Side-chain swaps in a minibinder for a tick Roadblock/LAMTOR2 domain protein

The starting design was a 71-residue minibinder with no well-defined placement on its target, a Roadblock/LAMTOR2 domain-containing protein from hard ticks (Ixodidae). All structures were computed, and every change in binding reflects a model's assessment of the predicted interface rather than a measurement.

Target sequence: MSVYFYPDPYHWNVNNMADELKKHLIQLISRVPGLQAIVFTDRDGVPLIKAATDSAPEHALRPGFLATVGMAMSQGNKLGLGKCNKMVSSYSNYQVVSFNRHPVTITLVASSSANTGMILNLEEELNTVSQTLRSVVEAS

Starting binder sequence: MGEGTVWVEVLENGKLKITIEFTYPEDEKKEVVKALKELVKKNPNVRKVTIKKDGGILTVKVTLEVEVPDD

Each step applied one or more swaps to the baseline, the best design up to that point. Residues below belong to the binder unless assigned to the target.

The first step, Leu39Val in the binder's first helix, was predicted to improve binding. With leucine the complex had no reliable arrangement, whereas valine settled against target Leu79 and Leu81. A shorter, still hydrophobic side chain may have let the helix sit more comfortably over these leucines, although there was no earlier pose for comparison. This variant became the baseline.

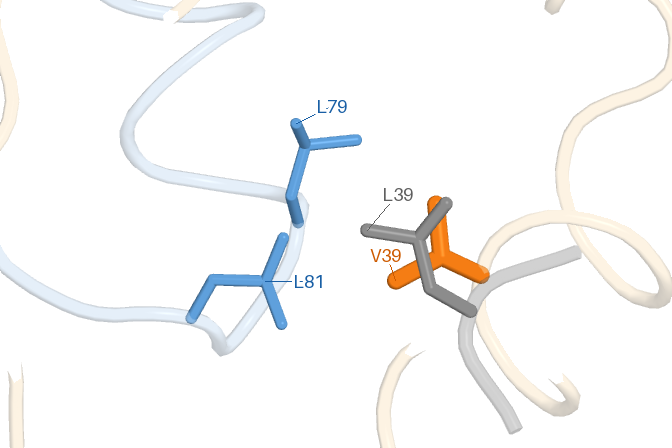
Leu39Val beside target Leu79 and Leu81, with the old side chain in gray, the new one in orange and target residues in blue. The close-ups each come from a single predicted structure, whose polar contacts are dashed; the text counts only contacts that most of the models share.

Asp71Asn left predicted binding essentially unchanged. Neither residue made a persistent contact from this position at the end of the chain, so removing the side chain's negative charge had little to act on. The swap was not kept.

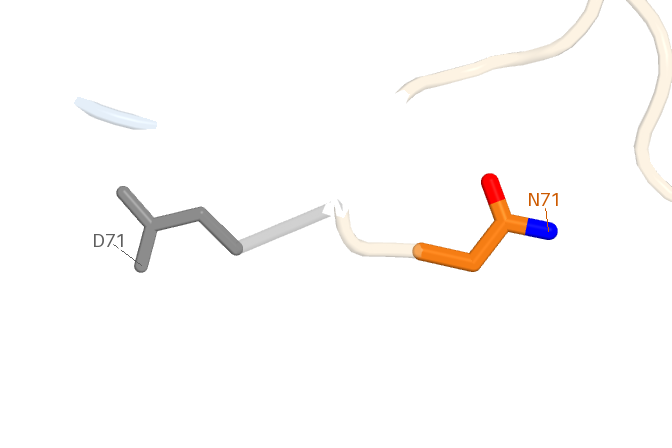
Asp71Asn, with the old binder superposed on the new pose and no target residue near enough to draw.

Trp7Tyr and Val62Tyr, made together, underperformed in silico. Trp7 in the first strand had rested on target Val88, and Val62 in the fourth strand on target Leu79, but the variant could no longer be placed reliably. A bulky tyrosine may have crowded the space that suited valine, though the effects of the two swaps could not be separated. Both were dropped.

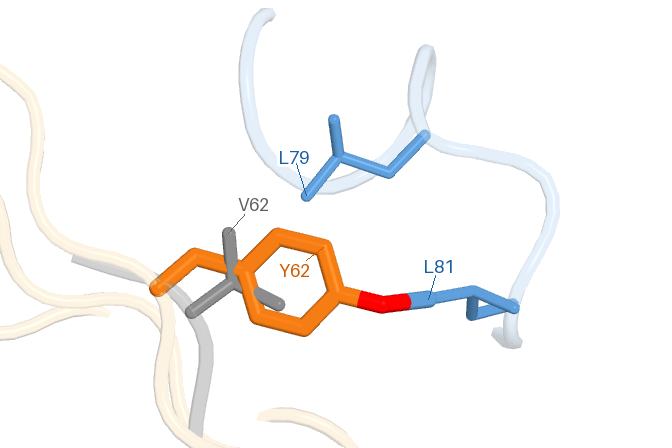
Val62Tyr with target Leu79 and Leu81.

With Val10His, in the first strand, predicted binding was improved. Valine had lain against target Tyr91, and histidine preserved that contact while adding a hydrogen bond to the same residue. A polar ring is a plausible partner for tyrosine, which offers both an aromatic face and a hydroxyl group. His10 was carried forward.

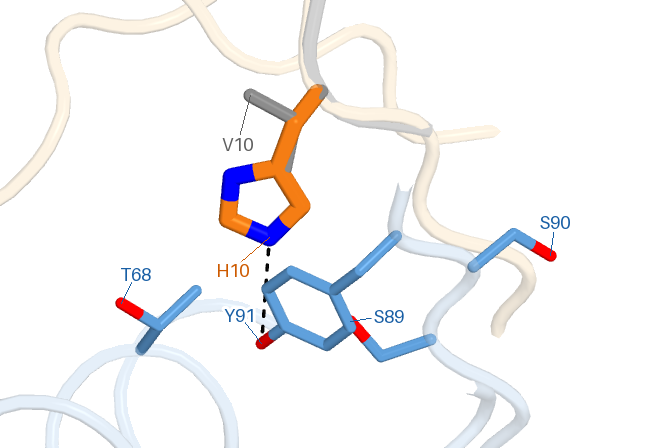
Val10His with target Thr68, Ser89, Ser90 and Tyr91.

His10Pro made no appreciable difference to predicted binding. Proline stayed against target Tyr91 without the hydrogen bond, and Pro69 lost its contact with target Met71. Since proline matched histidine, the hydrogen bond was unlikely to be the whole reason for histidine's advantage over valine; the fit of a ring against the tyrosine may also have mattered. The baseline kept His10.

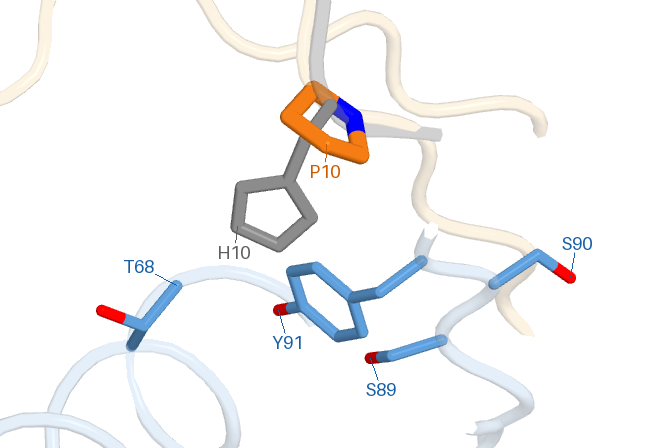
His10Pro with target Thr68, Ser89, Ser90 and Tyr91.

Leu16Gly, in the second strand, was predicted to impair binding. Leucine had only grazed target Thr68 and Met71, glycine made no lasting contact, and Pro69 again came away from target Met71. Those light contacts seemed a thin explanation, and the flexibility of glycine may also have loosened the strand that supported this part of the interface. Leu16 stayed.

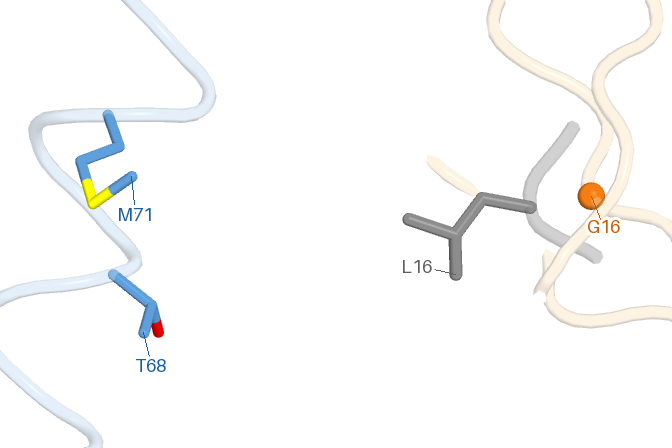
Leu16Gly with target Thr68 and Met71.

Trp7Phe performed about as well as the baseline in silico. The smaller aromatic ring covered target Val88 as tryptophan had, and Ile18 gained a contact with target Met71. The larger ring was apparently dispensable here, but the swap was not adopted at this step.

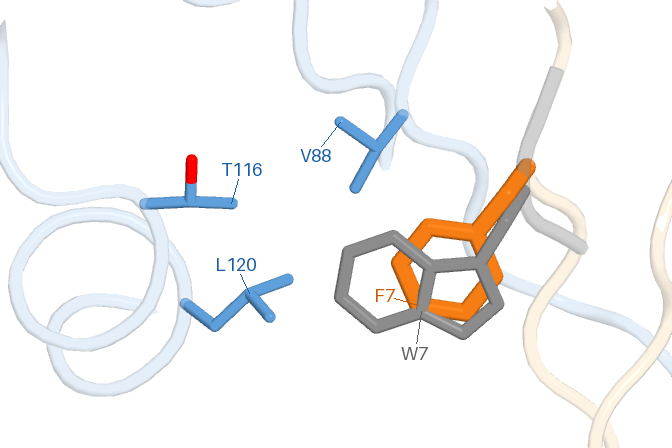
Trp7Phe with target Val88, Thr116 and Leu120.

The pair Met1Glu and Val68Ala left predicted binding about where it was. Both residues lay in loops near the chain ends. Methionine's contact with target Leu81 shrank to a light touch with glutamate, and alanine lost valine's marginal contact with target Thr68. Elsewhere, Ile18 met target Met71 and Pro69 met target Ala67, so gains may have offset losses. Neither swap was retained.

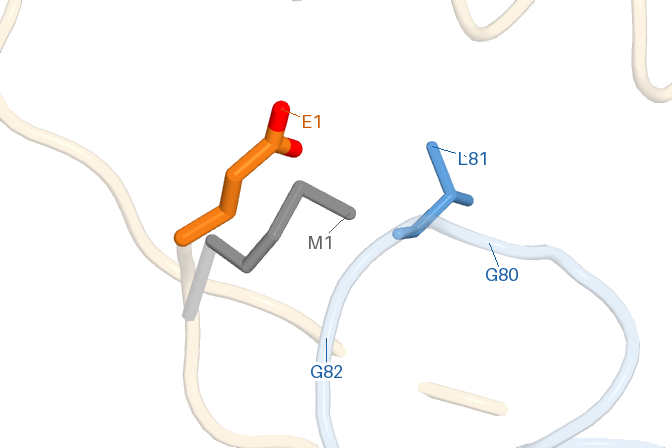
Met1Glu with target Gly80, Leu81 and Gly82.

After Tyr24Phe, in the second strand, predicted binding was effectively the same. Removing the hydroxyl eliminated a hydrogen bond to the backbone of target Leu81, which phenylalanine merely brushed. Glu3 also came near the like-charged target Glu123. Neither change carried an evident cost, suggesting that this hydrogen bond contributed little. Tyr24 remained in the baseline.

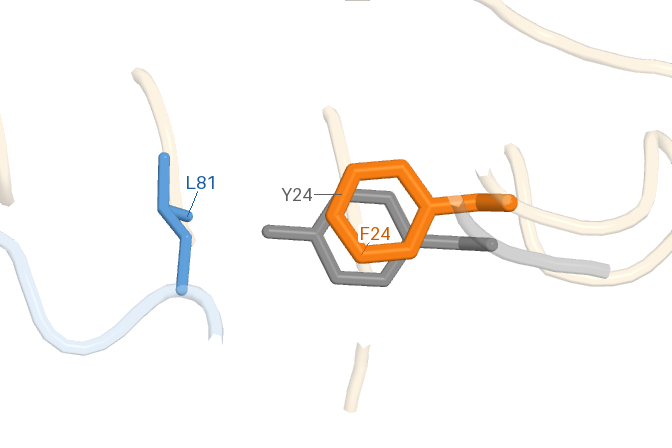
Tyr24Phe with target Leu81.

Gly4Ala combined with His10Val reduced predicted binding. In the first strand, Gly4 had formed backbone hydrogen bonds with target Lys83 and Asn85; alanine kept the bond to Lys83, lost that to Asn85 and pressed against target Cys84. Valine gave up the hydrogen bond to target Tyr91, and Ile20 lost contact with target Leu79. Because His10Val undid an earlier gain, it could have accounted for the decline by itself, leaving the effect of alanine uncertain. Both swaps were discarded.

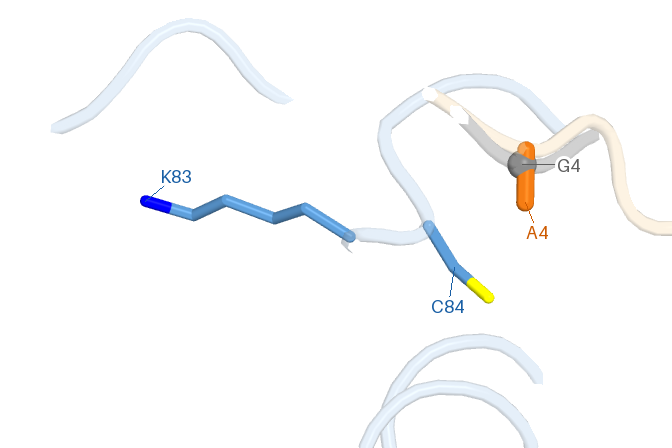
Gly4Ala with target Lys83 and Cys84.

Glu9Lys had no clear effect on predicted binding. Both side chains only skimmed target Ser90 from the first strand, so the reversed charge found no charged partner. The baseline was left as it was.

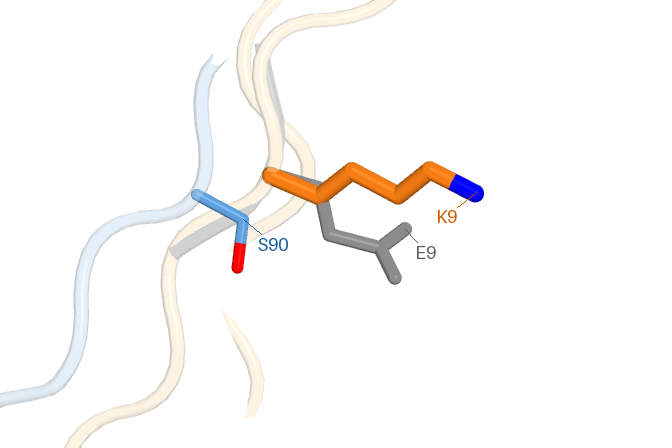
Glu9Lys with target Ser90.

Glu9Gln likewise matched the baseline in silico and was set aside. Glutamine made the same faint contact with target Ser90, while Ile18 picked up target Met71. Negative, positive and neutral side chains had thus behaved alike at position 9 in this background.

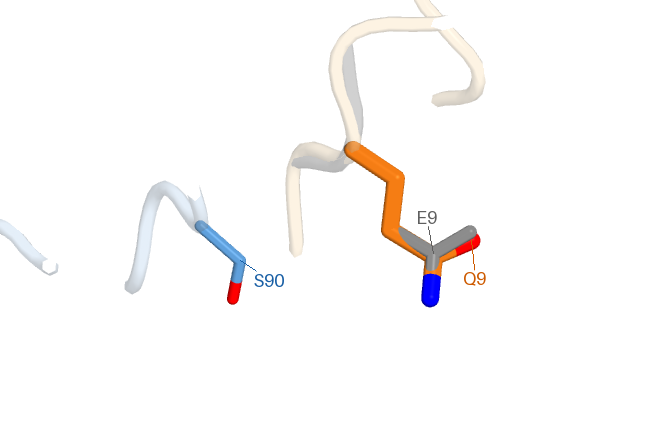
Glu9Gln with target Ser90.

Val66His, in the fourth strand, was predicted to improve binding greatly. Valine had scarcely reached target Met71 and Gln75, whereas histidine lay firmly against both. Its longer, flat side chain probably filled a gap over this target helix, with a character suited to both a nonpolar methionine and a polar glutamine. New contacts also formed between Trp7 and target Leu120, Ile18 and target Met71, and Pro69 and target Ala67, suggesting closer seating overall, even though His10 lost its hydrogen bond to target Tyr91. The variant became the new baseline.

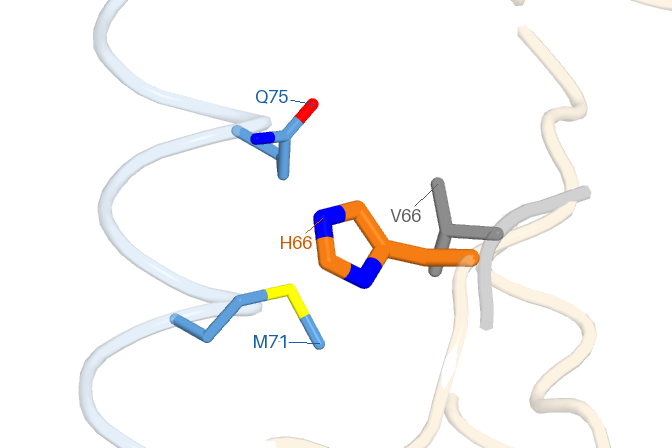
Val66His with target Met71 and Gln75.

With Val6Ala, predicted binding was sharply reduced. Val6, in the first strand, had nestled among target Ala72, Met73, Cys84 and Met87 while its backbone hydrogen-bonded to target Lys86 and Val88. Alanine kept the backbone pairing but no longer reached target Met73 or Cys84. Trp7 also lost target Thr116 and Leu120, and Phe22 lost target Cys84, although Ile20 gained target Gln75. An underfilled hydrophobic pocket was the likely cause, and Val6 was retained.

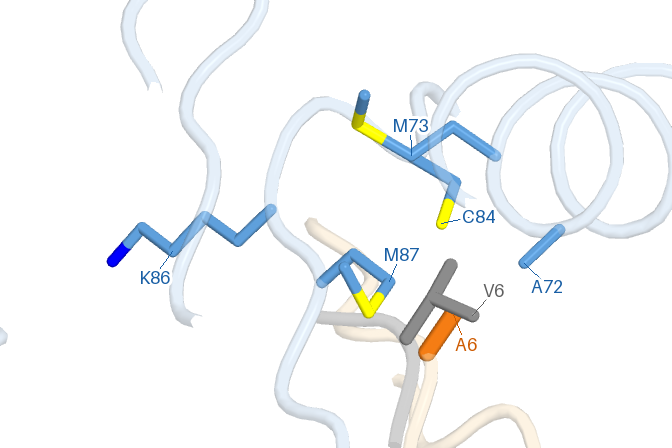
Val6Ala with target Ala72, Met73, Cys84, Lys86 and Met87.

Asp71Asn, repeated on this baseline, again left predicted binding unchanged. Aspartate now lay lightly against target Pro63 and Gly64, and asparagine added only a glancing contact with target Ala67. The charge of this peripheral side chain still seemed unimportant, and aspartate stayed.

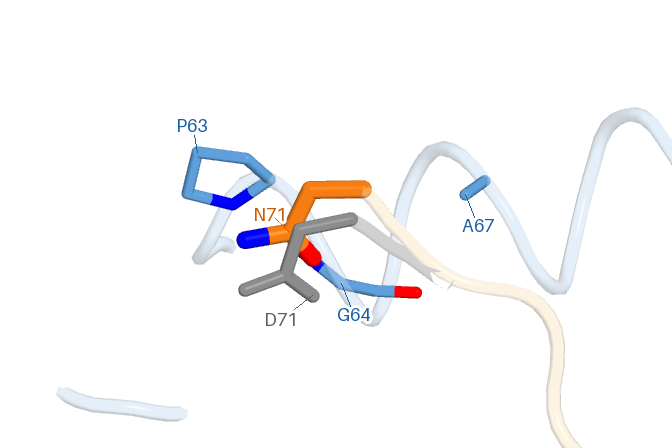
Asp71Asn with target Pro63, Gly64 and Ala67.

Val6Tyr underperformed by a wide margin in silico. In place of valine's snug pocket contacts and backbone pairing, the variant had no dependable pose at all. The large, hydroxyl-bearing ring probably could not fit between the target's helix and strand. Together with the alanine result, this pointed to a pocket with narrow size requirements, and the swap was rejected.

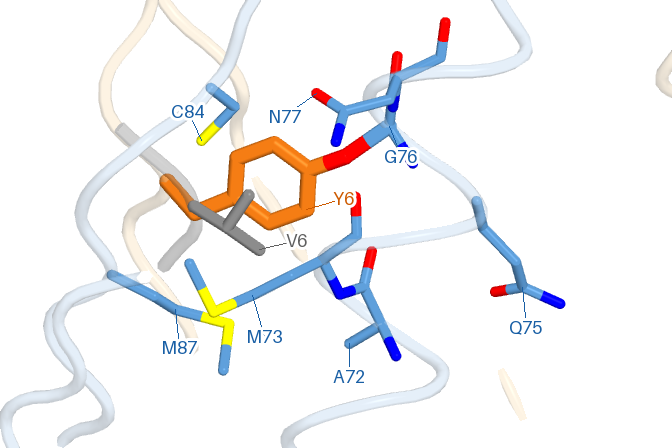
Val6Tyr with target Ala72, Met73, Gln75, Gly76, Asn77, Cys84 and Met87.

Glu3Ser together with Tyr24Arg was predicted to impair binding severely. Local contacts changed little: serine grazed target Lys83 as glutamate had, and arginine maintained the hydrogen bond to the backbone of target Leu81. However, Gly2 lost its backbone bond to target Lys83, and Trp7 lost target Thr116 and Leu120. Removing a negative charge and adding a positive one near a target lysine may have unsettled the first strand, but neither swap could be singled out. Neither was kept.

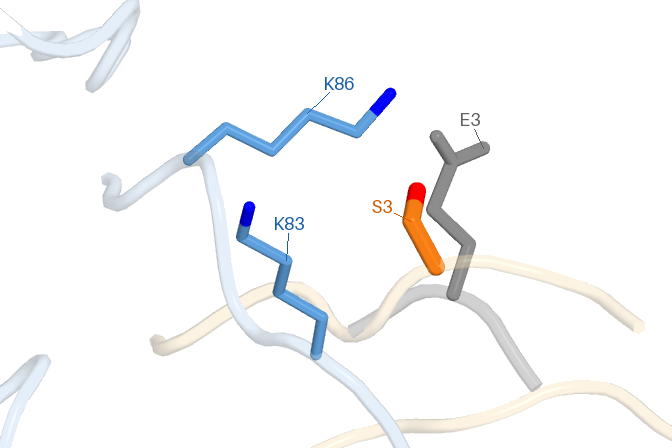
Glu3Ser with target Lys83 and Lys86.

Trp7Phe and Glu9Lys, applied together, outperformed the baseline in silico. Phenylalanine held on to target Val88 but gave up tryptophan's contacts with target Thr116 and Leu120. Lysine still only skimmed target Ser90, and the distant Asp71 settled onto target Pro63. These contacts did not readily explain the gain. Each swap had been neutral alone before His66 was introduced, so the benefit could have depended on their combination or on the changed background. Both were carried forward.

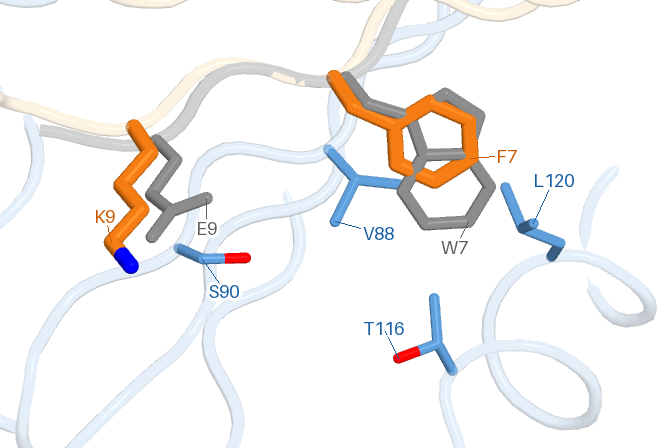
Trp7Phe and Glu9Lys with target Val88, Ser90, Thr116 and Leu120.

Pro69His brought a large fall in predicted binding. Proline, in the C-terminal loop, had rested on target Ala67, Thr68 and Met71, while histidine found no stable contact. His66 also lost target Gln75, and Asp71 lost target Pro63. The compact, rigid proline ring probably both fitted this helical surface and held the tail in place. The baseline kept Pro69.

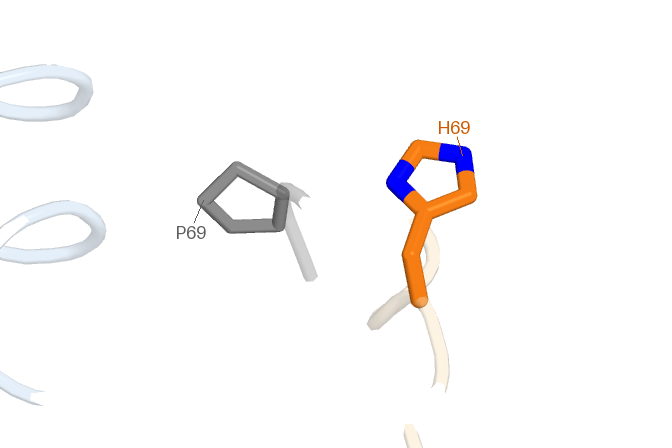
Pro69His, with the old binder superposed on the new pose and no target residue near enough to draw.

The best design overall carried Trp7Phe, Glu9Lys, Val10His, Leu39Val and Val66His. It far outperformed the starting design in silico and had a confidently modelled interface.

Final binder sequence: MGEGTVFVKHLENGKLKITIEFTYPEDEKKEVVKALKEVVKKNPNVRKVTIKKDGGILTVKVTLEHEVPDD

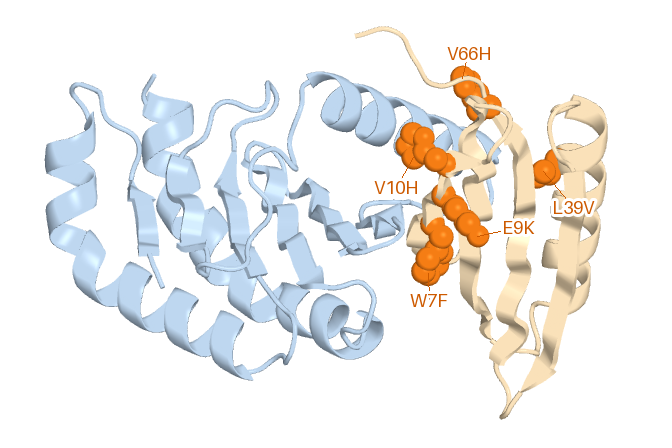
The final complex, with the target in pale blue, the binder in pale orange and the side chains that differ from the start as orange spheres.

The predictions favored a binder that paired its first strand with the target's strand and adjoining loop. The backbones of Gly2, Gly4, Val6 and Val8 made these hydrogen bonds along the stretch from target Leu81 to Ser90. Position 6 called for a medium-sized hydrophobic side chain in the pocket of target Ala72, Met73, Cys84 and Met87. Phenylalanine served at position 7 over target Val88, and histidine was preferred to valine at position 10 beside target Tyr91, with proline comparable when tested.

Around the neighboring target helix, the favored design offered a largely nonpolar face. Ile18 and Ile20 covered target Met71, Ala72, Gly76 and Leu79, while Phe22, Leu36, Val39 and Val62 gathered around target Leu79 and Leu81; of these binder positions, only 39 was tested alone, and valine was preferred to leucine. Histidine at position 66 reached target Met71 and Gln75, and proline at position 69 held the tail against target Ala67, Thr68 and Met71. Side-chain charge at positions 9 and 71 and the hydroxyl of Tyr24 mattered little in single swaps. The predictions argued against shrinking or greatly enlarging Val6, placing glycine at position 16 or replacing Pro69 with histidine, and against the pairs Trp7Tyr with Val62Tyr, Gly4Ala with His10Val, and Glu3Ser with Tyr24Arg.